An arginine at the start of a short helix is the landmark of this site on a Fic family protein from Prevotellaceae. Another arginine and a lysine flank it, forming a positively charged ridge, with a histidine one turn along and an asparagine and a proline on a nearby loop.

The target, possibly a single domain of the protein: MAEWTKKRNLTAQVEKLVTVMNDDYLDISEMMKLCSIVRRKTMHDSYIAPALADGSIERKYPEQPNHPKQMYRLTEKAKSWKKSVIE

The starting design, a 93-residue minibinder: SDNIIDKSELLREARQAAKSSPPNLEYYLQLYGGDLRDLVRQSKTIDYELINAARELIKSVRKRYGDSEVAKEMEKEIDKVIAEKKAEIAANQ

Every structure and binding outcome here is a computed prediction, not a measurement.

The binder's second helix lies across the ridge, with Leu31 and Asp35 both against target Arg40. Its N-terminal loop and first helix reach target Val38 and Arg39, while its fourth helix meets target Asn66 and Pro68. Each trial mutates the working design, the best one so far.

Trial 1 puts glutamate in place of Asp2, valine in place of Ile4 and proline in place of Arg37. Asp2 has no steady contact, Ile4 grazes target Val38, and Arg37 sits near the like charge of target Arg40. Predicted affinity is far lower, so the starting design stays. Glu2 and Val4 brush Val38, but the binder loses contacts with target Lys41 and Lys69. Proline, which cannot donate a backbone hydrogen bond, may disrupt the second helix.

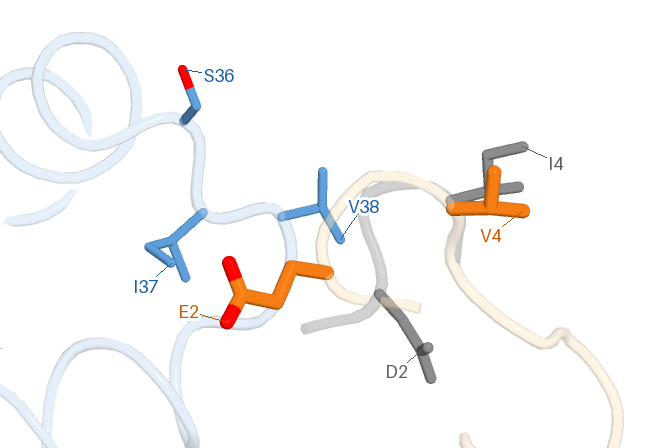
Glutamate in place of Asp2 and valine in place of Ile4 near target Val38, with old side chains gray, new ones orange and target residues blue. Each close-up shows one of several predicted models, with close polar atoms joined by dashes; only those that persist from model to model count as bonds in the text.

Trial 2 tries glutamate in place of Leu31, which rests against target Arg40, Lys41 and His44, and tryptophan in place of Asp35, which forms salt bridges with target Arg39 and Arg40 and hydrogen-bonds to the Arg40 backbone. Were the binder to take on both, the predicted result would be a large loss of binding. No reliable complex emerges, plausibly because a nonpolar contact and a charged anchor vanish together.

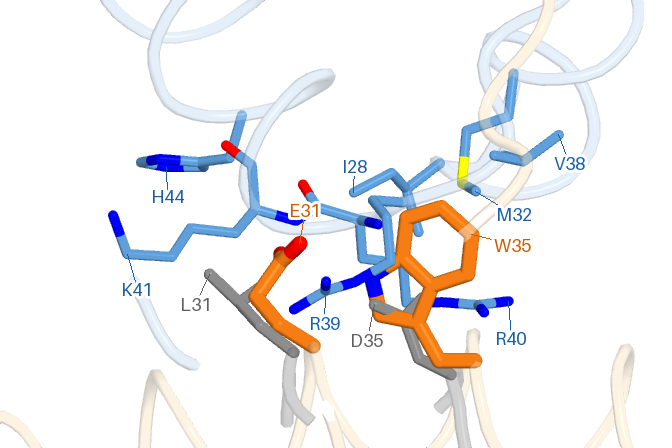
Glutamate in place of Leu31 and tryptophan in place of Asp35, overlaid on the earlier pose near target Arg39, Arg40, Lys41 and His44.

Trial 3 brings methionine in place of Tyr27, glutamate in place of Gln30 and lysine in place of Arg64. Tyr27 leans on target His44, Gln30 lies against target Asn66 and hydrogen-bonds to its backbone, and Arg64 is off the interface. Adding these mutations should make binding tighter, and the variant becomes the working design. Met27 keeps the His44 contact, while Glu30 stays against Asn66 without the hydrogen bond. Flexible methionine may fit the histidine better, but the contacts show no clear cause.

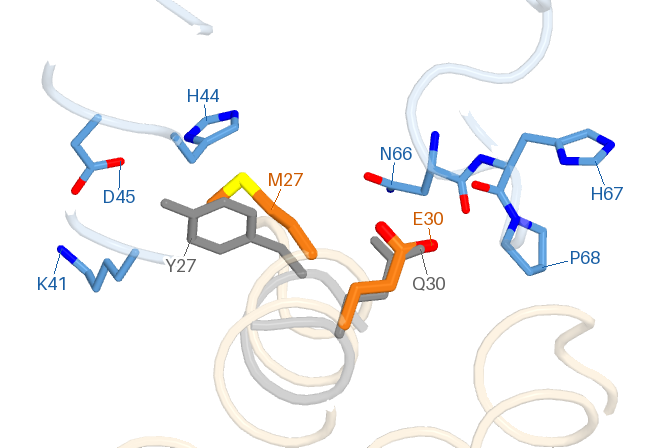
Methionine in place of Tyr27 and glutamate in place of Gln30, near target His44 and Asn66.

Trial 4 has leucine in place of Tyr32, which lies along target Lys41, and glutamine in place of Glu69, which skims target Pro68. Following these mutations, the modelled complex shows badly impaired binding. Both contacts survive, yet binder Gly34 loses its backbone hydrogen bond to target Arg40, Asp35 its salt bridge to that arginine, and Glu73 its salt bridge to target Lys69. Tyrosine may help seat the helix on the ridge.

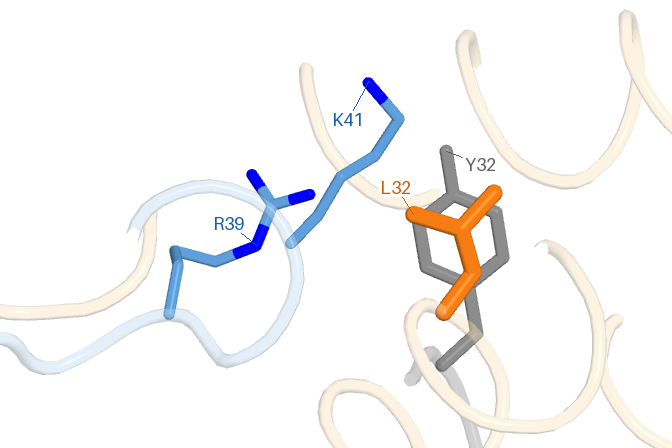
Leucine in place of Tyr32, beside target Arg39 and Lys41.

Trial 5 uses tryptophan in place of Glu13, a salt-bridge partner of target Arg39, and leucine in place of Met27, the neighbor of target His44. The variant's computed affinity falls far below the working design's, and its placement is uncertain. Swapping the arginine's counter-charge for a bulky neutral ring is a likely cause, though leucine may contribute.

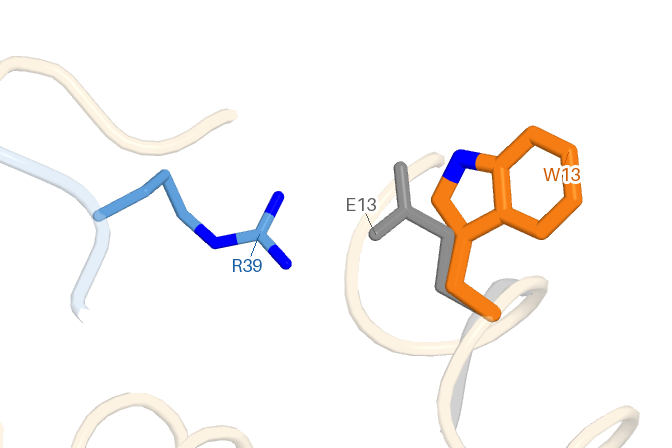
Tryptophan in place of Glu13, overlaid on the earlier pose beside target Arg39.

Trial 6 sets arginine in place of Glu30, next to target Asn66, and serine in place of Asp35, between the two target arginines. The expected result is a severe loss of binding, with no dependable arrangement of the chains. Both mutations make the binder more positive, which probably suits this basic surface poorly.

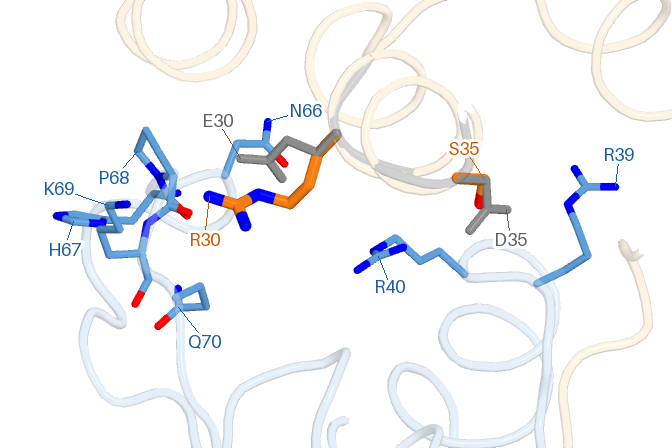
Arginine in place of Glu30 and serine in place of Asp35, overlaid on the earlier pose near target Asn66, Arg39 and Arg40.

Trial 7 combines arginine in place of Asp2, tryptophan in place of Tyr28 and aspartate in place of Glu73. The first two old residues lightly touch target Val38 and Lys41 respectively, while Glu73 rests on target Pro68 and pairs with Lys69. The mutations should make binding much weaker, and the prediction settles on no clear complex. Added positive charge, a larger ring or a shorter acid could each be responsible.

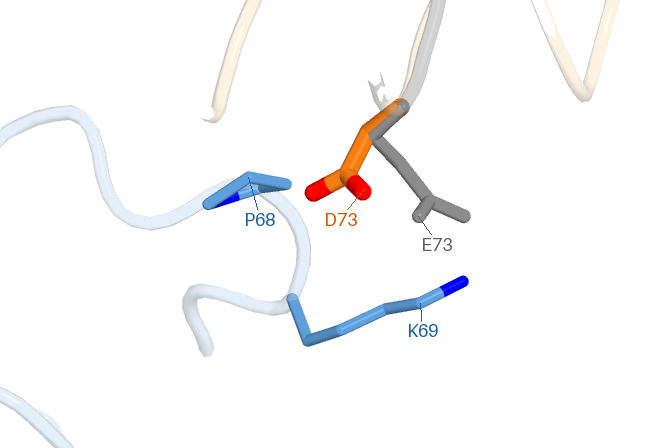
Aspartate in place of Glu73, overlaid on the earlier pose beside target Pro68 and Lys69.

Trial 8 introduces glutamate in place of Met27, glutamine in place of Glu30 and leucine in place of Gly34. The old residues meet target His44, Asn66 and Arg40 respectively, the glycine through a backbone hydrogen bond. Predicted binding is about unchanged, so the working design stays. Glu27 hydrogen-bonds to His44, Gln30 regains the Asn66 backbone, Leu34 trades the hydrogen bond for packing, and binder Leu10 settles against target Arg39. Lost contacts from the fourth helix may offset these gains.

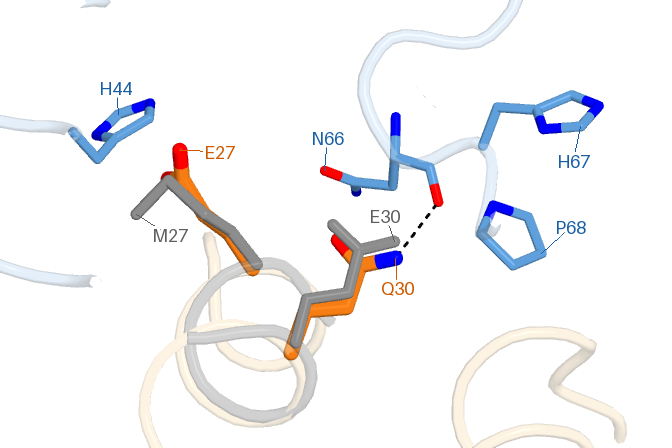
Glutamate in place of Met27 and glutamine in place of Glu30, near target His44 and Asn66.

Trial 9 puts phenylalanine in place of both Leu31 and Tyr32, which share target Lys41, and proline in place of Glu69, at the edge of target Pro68. Modelled affinity is far lower, with no trustworthy docking. The missing tyrosine hydroxyl or a proline in the fourth helix might explain it, but nothing separates the three mutations.

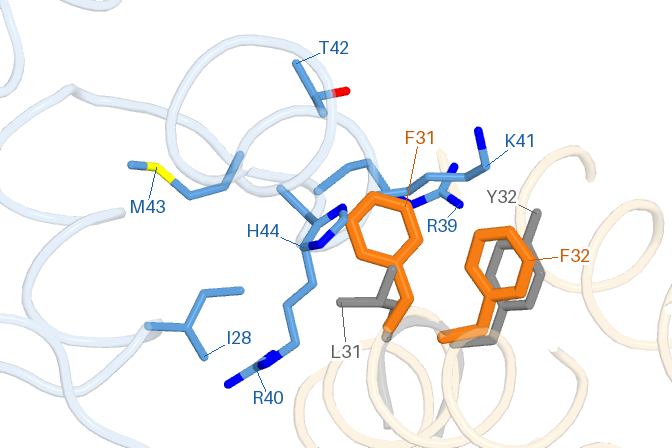
Phenylalanine in place of Leu31 and Tyr32, overlaid on the earlier pose near target Arg40, Lys41 and His44.

Trial 10 tests valine in place of Ile5, which nestles against target Val38 and Arg39, and glutamate in place of Asp38, which pairs with target Arg40. Taking on both would bring a large predicted loss of binding, and the binder's position becomes unclear. Each mutation adds or removes just one carbon, suggesting that reach matters at one or both positions.

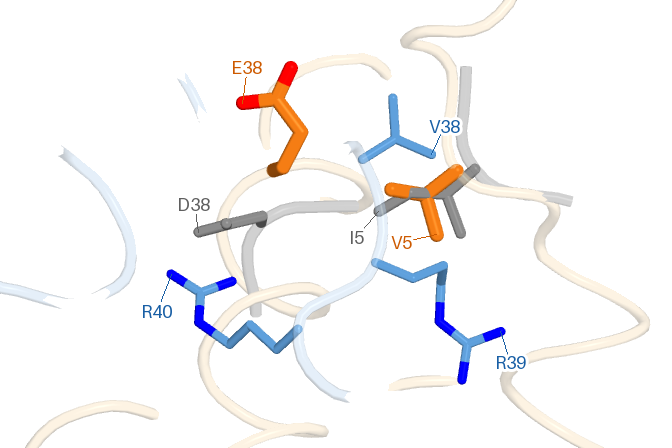
Valine in place of Ile5 and glutamate in place of Asp38, overlaid on the earlier pose near target Val38, Arg39 and Arg40.

Trial 11 has serine in place of Ile4, which grazes target Val38, with glutamate in place of Ser8 and glycine in place of Lys19, both off the interface. These should leave binding much the same, and they are not kept. Ser4 still brushes Val38 and the others make no steady contact, so these side chains seem to contribute little.

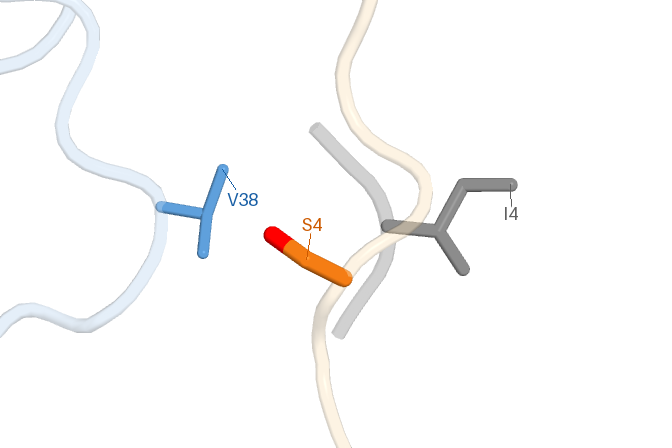
Serine in place of Ile4, beside target Val38.

Trial 12 pairs valine in place of Ile4, on the fringe of target Val38, with glutamine in place of Glu30, against target Asn66. The modelled complex shows improved binding, and this becomes the working design. Val4 touches as lightly as isoleucine, while Gln30 restores the hydrogen bond to the Asn66 backbone. Its amide can donate a hydrogen where glutamate cannot, a plausible advantage, although neither mutation is tested alone.

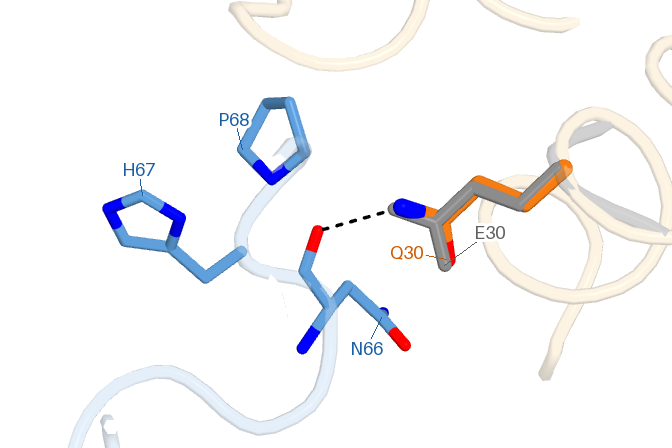
Glutamine in place of Glu30, near target Asn66, His67 and Pro68.

Trial 13 tries tryptophan in place of Leu31, against target Arg40, Lys41 and His44, plus isoleucine in place of Val40 and glutamate in place of Lys59, neither of which contacts the target. Predicted affinity roughly matches that of the working design, which stays. Trp31 meets the same residues as leucine, so there appears to be room for a large ring. Binder Glu26 and Met27 engage target Asn66 as Val70 lets go.

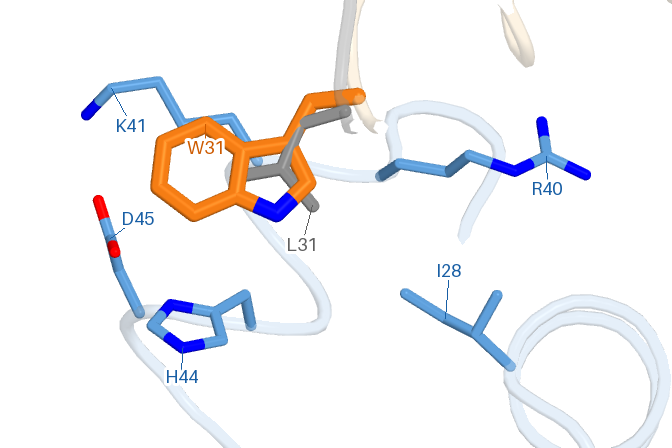
Tryptophan in place of Leu31, among target Arg40, Lys41 and His44.

Trial 14 again puts tryptophan in place of Leu31, now with glutamine in place of Met27, beside target His44, and alanine in place of Ser21, away from the target. The expected result is little change in binding, and nothing carries forward. Trp31 again covers leucine's contacts, and binder Val70 again leaves target Asn66. Gln27 hydrogen-bonds to His44, which seems to accept polar and nonpolar partners alike.

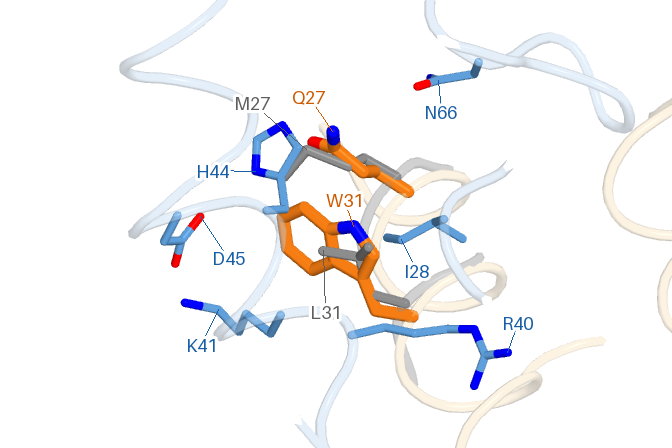
Tryptophan in place of Leu31 and glutamine in place of Met27, near target Arg40, Lys41 and His44.

Trial 15 brings lysine in place of Leu10, histidine in place of Gln30 and tryptophan in place of Glu69. Gln30 holds the target's Asn66 backbone, while Leu10 and Glu69 skim target Arg39 and Pro68 respectively. The mutations should make binding far weaker. Lys10 hydrogen-bonds to the target's Val38 backbone and Trp69 lies against target His67 and Pro68, but His30 abandons Asn66. Arg39 also loses binder Ile5 and its salt bridge to Asp35, perhaps displaced by lysine's like charge.

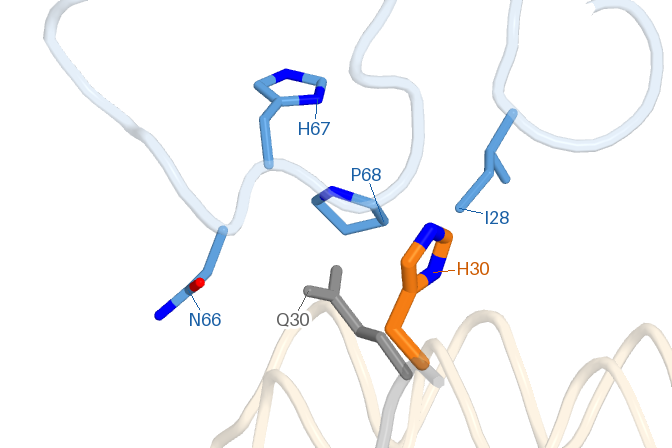
Histidine in place of Gln30, near target Asn66, His67 and Pro68.

Trial 16 uses tryptophan in place of Tyr32, the partner of target Lys41, and glutamate in place of Asp38, the partner of target Arg40. The computed complex shows greatly impaired binding. Trp32 leaves Lys41 and only brushes target Arg39, Glu38 finds no steady partner, and binder Asp35 loses its salt bridge to Arg40. A new pairing of binder Glu9 with Arg39 apparently cannot make up for the loosened hold on Arg40.

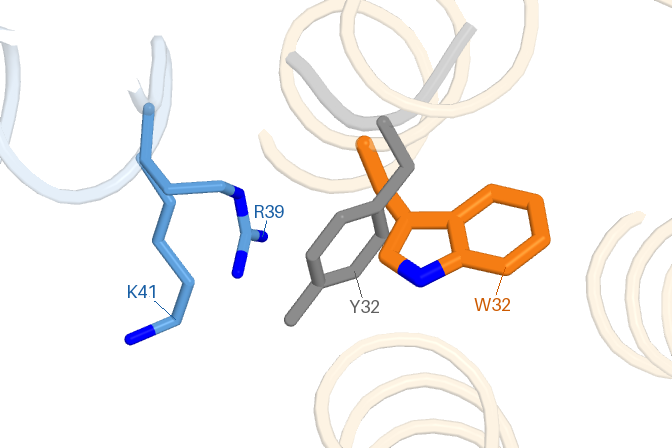
Tryptophan in place of Tyr32, near target Arg39 and Lys41.

Trial 17 sets methionine in place of Gln30, serine in place of Asp35 and glutamine in place of Glu69, whose contacts are target Asn66, the two arginines and, faintly, Pro68 respectively. Predicted affinity is far lower, and no convincing complex forms. Every variant lacking Asp35 fares this way, which points to its charge, though it never changes alone.

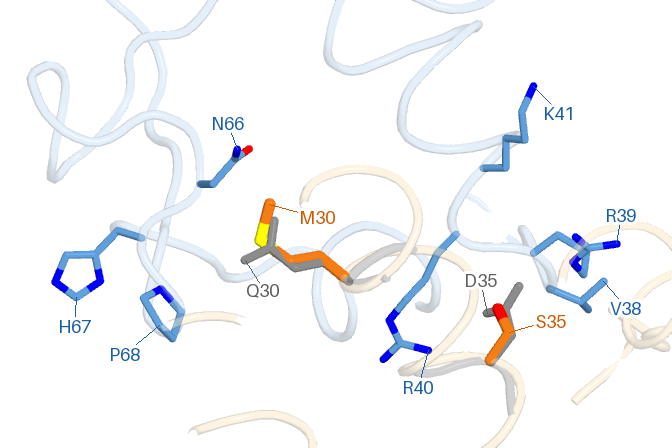
Methionine in place of Gln30 and serine in place of Asp35, overlaid on the earlier pose near target Asn66, Arg39 and Arg40.

Trial 18 combines methionine in place of Leu10, aspartate in place of Glu26 and isoleucine in place of Val70. Leu10 grazes target Arg39, Glu26 grazes target Asn66, and Val70 sits against that asparagine. The predicted result is a large loss of binding. Yet Met10 lies closer along Arg39, Asp26 hydrogen-bonds to Asn66, Ile70 keeps its contact, and binder Gln30 gains a bond to the target's His67 backbone. The contacts do not explain the drop.

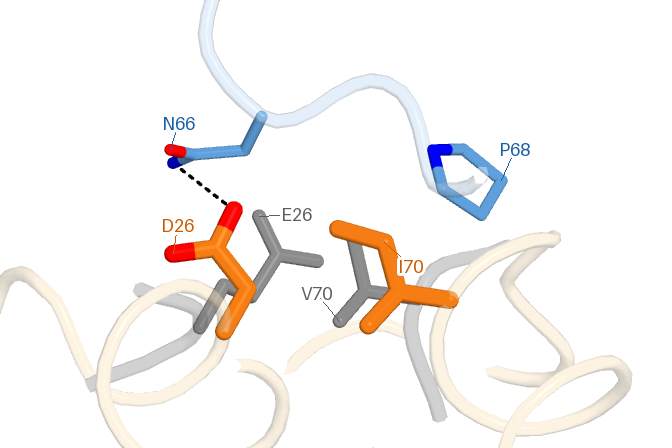
Aspartate in place of Glu26 and isoleucine in place of Val70, near target Asn66 and Pro68.

The best design overall comes from trial 12. It carries Val4, Met27 and Lys64, with Gln30 back as it began, and is predicted to bind better than the starting design, through a confidently modelled interface.

Its sequence: SDNVIDKSELLREARQAAKSSPPNLEMYLQLYGGDLRDLVRQSKTIDYELINAARELIKSVRKKYGDSEVAKEMEKEIDKVIAEKKAEIAANQ

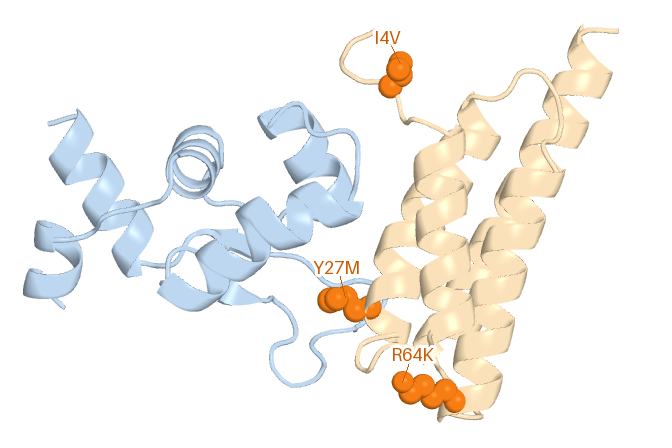
The whole final complex, with the target pale blue, the binder pale orange and side chains that differ from the start as orange spheres.

The predictions favor a binder that meets the target's ridge with well-placed acids: Asp35 between Arg39 and Arg40, Asp38 toward Arg40, and Glu13 toward Arg39. Around them, they favor binder Ile5 against target Val38 and Arg39, Tyr32 along target Lys41, and a sizeable nonpolar residue at position 31, where tryptophan appears to serve about as well as leucine. Binder position 27 suits methionine against target His44 and tolerates polar partners. At position 30, glutamine offers a hydrogen bond to the target's Asn66 backbone, while Val70 and Glu73 rest on the same loop.

The predictions disfavor removing or lengthening the acids at the ridge, replacing Tyr32, adding positive charge near the site and putting proline in the contacting helices. Variants that replace Glu69 also fare poorly, despite its slight contact. Since mutations always come in groups, each of these preferences is an inference, and extra contacts alone are no guarantee of better predicted binding.